Substitutions in a minibinder against a Halomonas integrase core domain

The target is an integrase core domain-containing protein from Halomonas.

Target sequence, possibly a single domain of the protein: MRPNLLWVADFTYVTTWSGFVYVAFVVDVYARCIVGWRVATSMKTALVLDALEQALGARKHRQGLIHHSDRGSQYLSTRYTERMADEGINAPVGTTGDS

Starting binder sequence: PPVPEEEMILRAPAKLKDGRTVEVIAVPDGDRAILELYIDDPDIPVGTETVPYEERGKVLMHILRHVIKLLNQ

Co-folded model of the target and the binder:
């Protein structure tokens, strides 16, 4: 119900002449705003991590924050999960339902 | 409405279900374009990134549609 209670990380791409353009978002669901985003031409962990870092910089009061991600190996990476753990963020991954 | 072909700045505004506006703007920068994303605040973008100039319209529209989906749920 309040800001910084539920964030959703989302990842998409666009086909271009020279390959793909990738876009990562972090959305604050209850505030209905994008708190982080990044565009890149390669699909690396840095893409989603940069979007997360933008969100963390913009929102300092994150007590009880839950972070969901839709899909993508980037959100399962050690760098990403350790970054969230460092901030005490509860981070279930995806919508697979196995967790 | 169509963006003037010669003017180089592309704009794609939309309105969210909650009444806020979203706009993606592509500003030419040589052989690239700078994409700017605005949500409700017309003066401060959420962020900016570069894409190839010839792909700016396709990328701009994709970002706009995806942001609308994310924020309208």

None of these binders has been made or tested; all structures and binding effects are predictions.

The first trial makes the substitution p.Leu35Glu, which is predicted to underperform the parent sequence. Binder Leu35, in the third strand, only grazes target Trp37. The variant cannot be placed on the target with confidence, and so faint an original contact does not explain why. The starting design remains the parent.

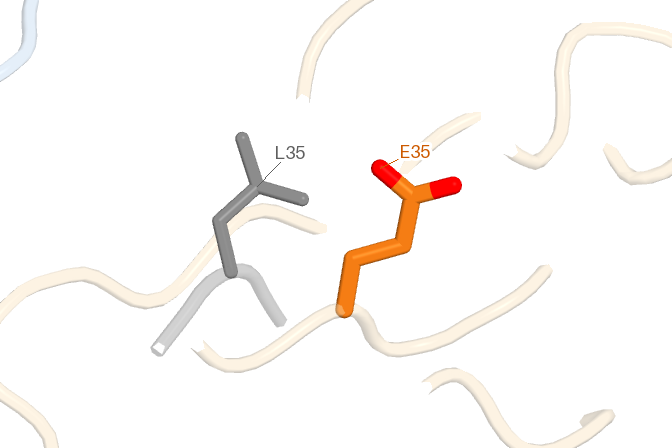
Close-up of p.Leu35Glu, with the old side chain gray and the new one orange; target residues, blue in these views, are too distant to appear here. Here and below, any dashes link polar atoms that lie close in one sampled model; the text counts only contacts that most of the models share.

Once p.His66Met is introduced, the modelled interaction with the target weakens. His66, on the binder's helix, hydrogen-bonds to target Asp10 and rests against Asp10, Thr12 and Phe25. Methionine has neither the ring nor its hydrogen-bond donor, which may matter at this partly polar spot, though the variant has no reliable pose to confirm it. His66 stays.

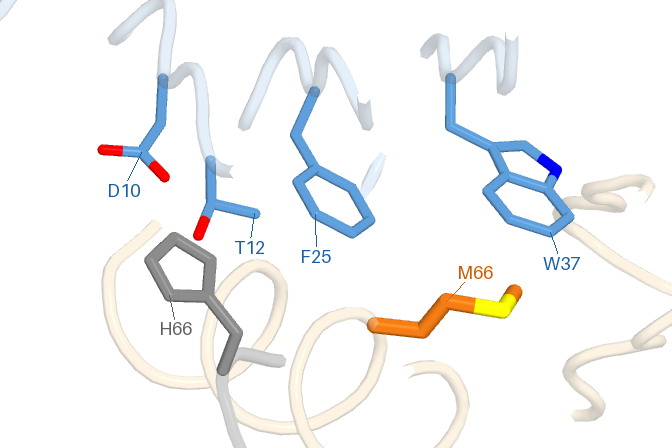
p.His66Met superposed on the parent's pose, with target Asp10, Thr12, Phe25 and Trp37.

Introducing p.Leu35Tyr lowers the binder's predicted affinity, and its placement becomes uncertain. Both a charged and an aromatic replacement thus fare worse at a position that hardly meets the target. Leucine may support the binder's own fold, but the contacts cannot establish that. It is retained.

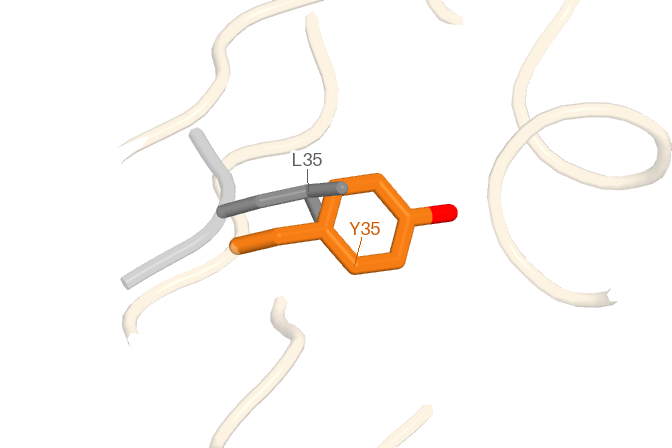
p.Leu35Tyr superposed on the parent's pose, with no target residue near enough to show.

Comparing p.Glu49Leu with the parent sequence, the computed advantage goes to the parent. Glu49, in the binder's fourth strand, lies against target Arg38 and Val39 and forms a salt bridge with Arg38. Leucine can offer nonpolar contact but no charge pairing. The variant yields no dependable pose and is set aside.

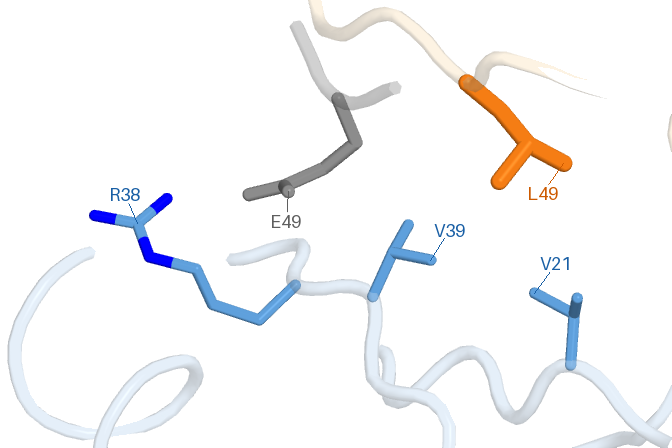
p.Glu49Leu beside target Val21, Arg38 and Val39.

The substitution p.Glu49Arg appears detrimental to predicted binding. It puts a positive charge where glutamate paired with target Arg38, and the binding mode is again unresolved. With both neutralization and charge reversal doing worse, the salt bridge is probably worth having. Glu49 remains.

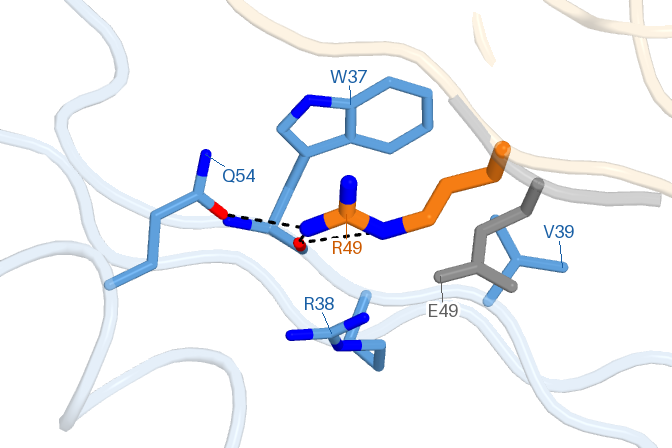
p.Glu49Arg beside target Trp37, Arg38, Val39 and Gln54.

The variant carrying p.Leu70Tyr outperforms the parent sequence in the predictions. Leu70, near the end of the binder's helix, contacts target Asp10, Phe25 and Val27. Tyrosine keeps these contacts and adds a hydrogen bond to Asp10. It seems to suit a mixed surface, offering a ring to the nonpolar residues and a hydroxyl to the carboxylate.

Other binder residues adjust. His62 trades its packing against target Tyr13 for packing against Thr12, Ile63 reaches target Trp37, and Lys58 leaves target Val14. His66 loses its hydrogen bond to Asp10, so that particular bond is evidently dispensable when Tyr70 is present. This variant becomes the parent.

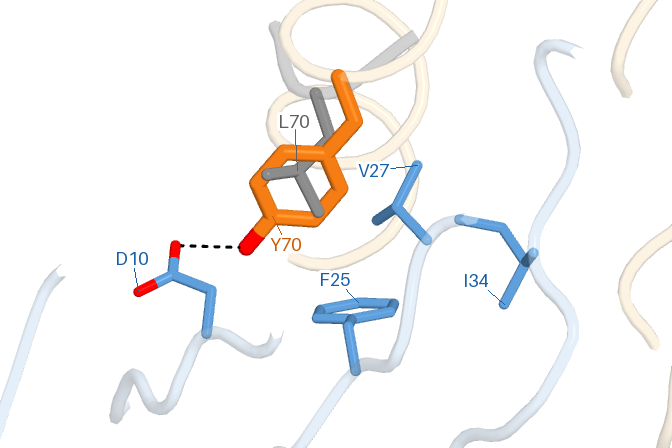
p.Leu70Tyr beside target Asp10, Phe25, Val27 and Ile34.

With p.Glu55Leu in place, the modelled interaction strengthens greatly. Glu55, at the other end of the binder's helix, touches target Thr16 and Trp17 and hydrogen-bonds to the Trp17 backbone. Leucine keeps only the Thr16 contact, while binder His62 shifts its packing from target Thr12 to Tyr13 and Val23. These contacts alone do not account for so large a gain. One possibility is that leucine avoids the cost of stripping water from a charge beside this loop; it also tends to favor helices. The substitution joins Tyr70 in the parent.

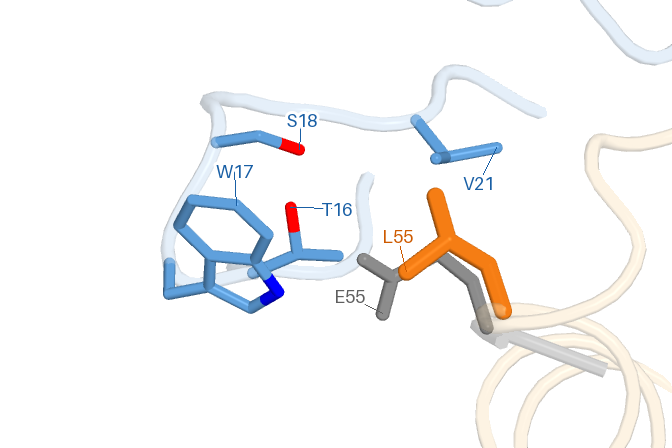
p.Glu55Leu beside target Thr16, Trp17, Ser18 and Val21.

Introducing p.Asp18Gln sharply lowers predicted affinity. Asp18 sits in a binder loop and just brushes target Arg32, and the glutamine variant has no trustworthy pose. Aspartate might attract the arginine from a distance or help shape its own loop, but the slight contact leaves the size of the loss unexplained. Asp18 is kept.

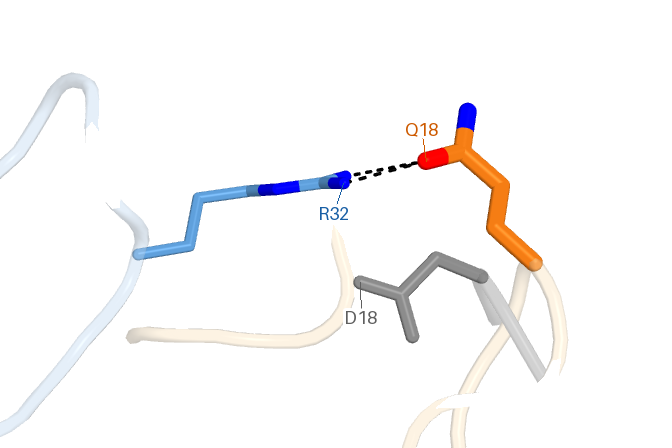
p.Asp18Gln beside target Arg32.

Between p.Lys58Leu and the parent sequence, predicted binding is roughly a tie. In the current parent, Lys58 on the binder's helix is again touching target Val14, and it hydrogen-bonds to the Thr15 backbone. Leucine gives up both and settles against Thr16 and Trp17 instead. The new packing may offset what is lost. The parent keeps Lys58.

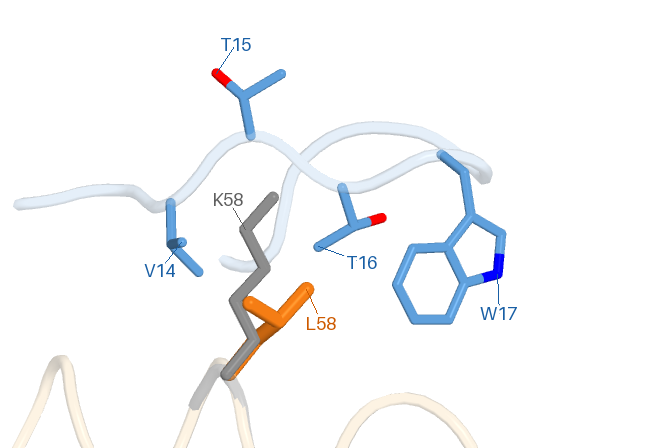
p.Lys58Leu beside target Val14, Thr15, Thr16 and Trp17.

The substitution p.Val46Ile appears beneficial to computed binding. In the parent, Val46 of the binder's fourth strand contacts only target Ile34. Isoleucine also reaches Trp37 and makes a backbone hydrogen bond with target Gln54, recovering contacts that valine had in the starting design. It preserves the branched shape that suits a strand, and its extra carbon probably fills this hydrophobic patch better. Although binder Val67 loses touch with target Phe25, the variant becomes the parent, now carrying Ile46, Leu55 and Tyr70.

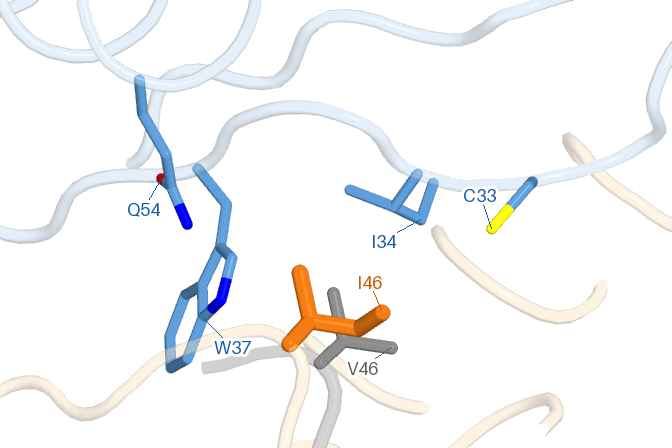
p.Val46Ile beside target Cys33, Ile34, Trp37 and Gln54.

In the next trial, p.Leu71Val approximately matches the parent sequence in predicted binding. Leu71, at the end of the binder's helix, lies against target Arg32 and Cys33 and makes a backbone hydrogen bond with Arg32. Valine loses that bond, keeps the packing and adds target Ile34. Meanwhile, binder Ile46 exchanges its Trp37 packing and Gln54 bond for a backbone hydrogen bond with Trp37. The changes seem to balance, and Leu71 stays.

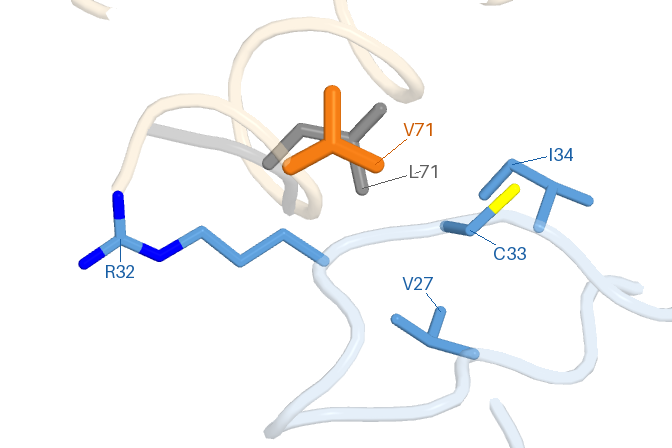
p.Leu71Val beside target Val27, Arg32, Cys33 and Ile34.

Once p.Lys58Pro is introduced, the modelled interaction persists about as before. Proline contacts target Trp17 in place of lysine's contacts with Val14 and Thr15. It often disrupts helices, but may be tolerated here because the position is near the helix's beginning. Since leucine also ties, the lysine's charge and hydrogen bond seem nonessential. The parent is unchanged.

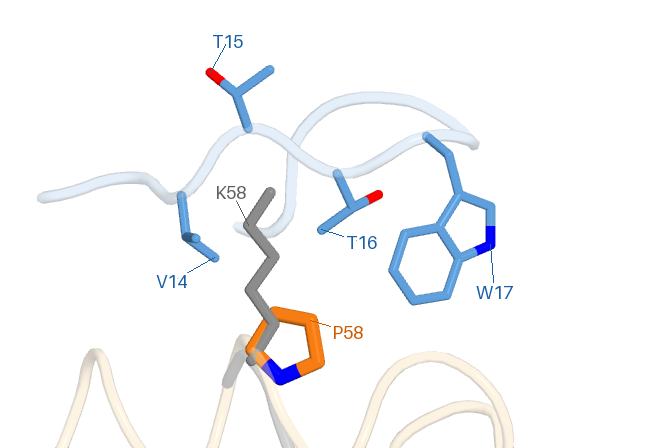
p.Lys58Pro beside target Val14, Thr15, Thr16 and Trp17.

Introducing p.Leu71Arg greatly reduces predicted affinity and leaves the pose in doubt. Leucine and valine both fit against target Arg32 and Cys33, whereas arginine would bring a long, positive side chain close to another positive charge. Repulsion or crowding could explain the difference. The substitution is dropped.

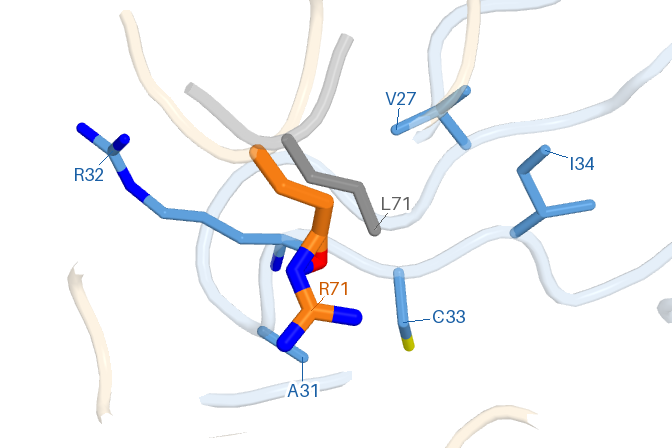
p.Leu71Arg beside target Val27, Ala31, Arg32, Cys33 and Ile34.

Setting p.Ile39Glu against the parent sequence gives the parent a wide predicted advantage. From a binder loop, Ile39 leans on target Ile34, as do binder Ile46 and Val67. No convincing complex emerges with glutamate, plausibly because a carboxylate is poorly accommodated in this hydrophobic cluster. Ile39 remains.

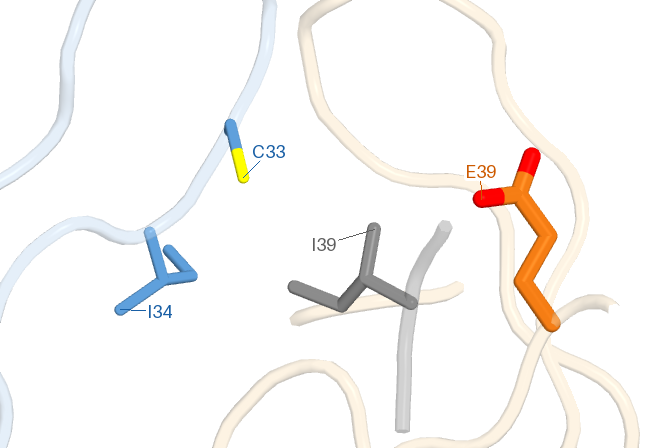
p.Ile39Glu superposed on the parent's pose, with target Cys33 and Ile34.

The substitution p.Ile63Arg appears highly detrimental to modelled binding. Ile63, midway along the binder's helix, sits against the aromatic rings of target Phe25 and Trp37. Arginine can pair with aromatic rings at a surface, but here it probably forces extra length and a charge into a tight nonpolar site. Its actual contacts are unknown because the pose is unreliable. The parent keeps isoleucine.

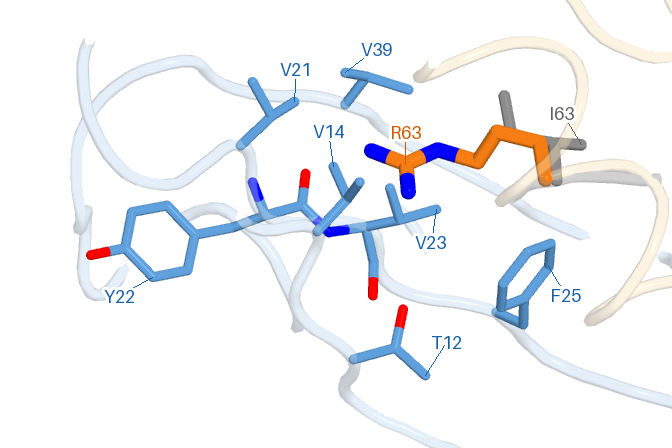
p.Ile63Arg superposed on the parent's pose, with target Thr12, Val14, Val21, Tyr22, Val23, Phe25 and Val39.

The variant with p.Arg20Tyr is predicted to underperform the parent sequence by a large margin. Arg20, in the binder's second strand, lies along target Arg32 and hydrogen-bonds to its backbone. Tyrosine is shorter and stiffer and may be unable to reproduce that bond, although the variant cannot be positioned well enough to tell. Arg20 is retained.

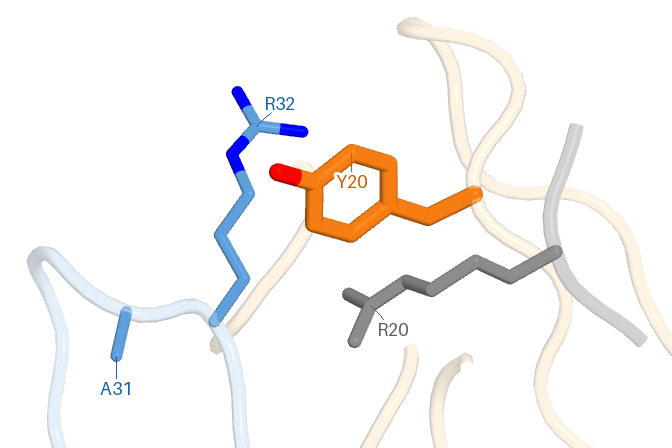
p.Arg20Tyr beside target Ala31 and Arg32.

The best design overall carries p.Val46Ile/p.Glu55Leu/p.Leu70Tyr. It is predicted to bind far better than the starting design, and its interface is modelled with confidence.

Final binder sequence: PPVPEEEMILRAPAKLKDGRTVEVIAVPDGDRAILELYIDDPDIPIGTETVPYELRGKVLMHILRHVIKYLNQ

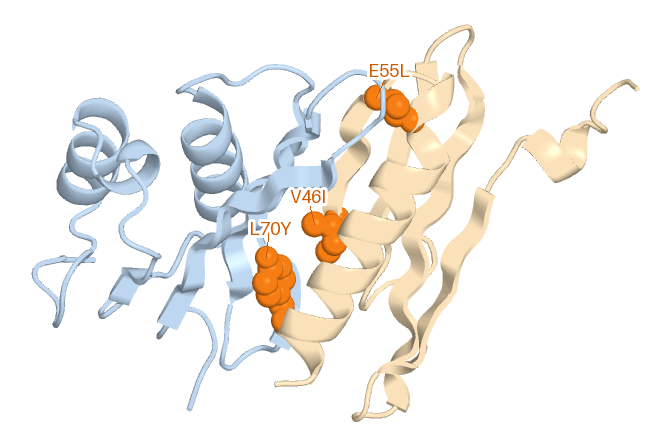
The whole final complex, with the target pale blue, the binder pale orange and the side chains that differ from the start as orange spheres.

For this target, the predictions favor a hydrophobic center with well-placed polar partners around it. Binder Leu37, Ile39, Ile46, Ile63 and Val67 together cover target Phe25, Ile34 and Trp37. Isoleucine is preferred to valine at binder position 46, and the charges tried at 39 and 63 are strongly disfavored. Near the target's Thr16–Trp17 loop, leucine at binder position 55 does much better than glutamate, while position 58 accepts lysine, leucine or proline. Position 71 takes an aliphatic side chain such as leucine or valine, and arginine is best avoided there.

Among the binder's polar residues, the predictions favor Tyr70 for its combination of packing and a hydrogen bond to target Asp10, Glu49 for its salt bridge with target Arg38, and Arg20 for reaching the backbone of target Arg32. Histidine is preferred to methionine at binder position 66, against target Thr12 and Phe25. Binder His62 also hydrogen-bonds to target Thr12, though it was never varied, nor were Leu37 and Val67. Finally, the predictions favor keeping binder Asp18 and Leu35: they scarcely touch the target, yet every replacement tried there does worse.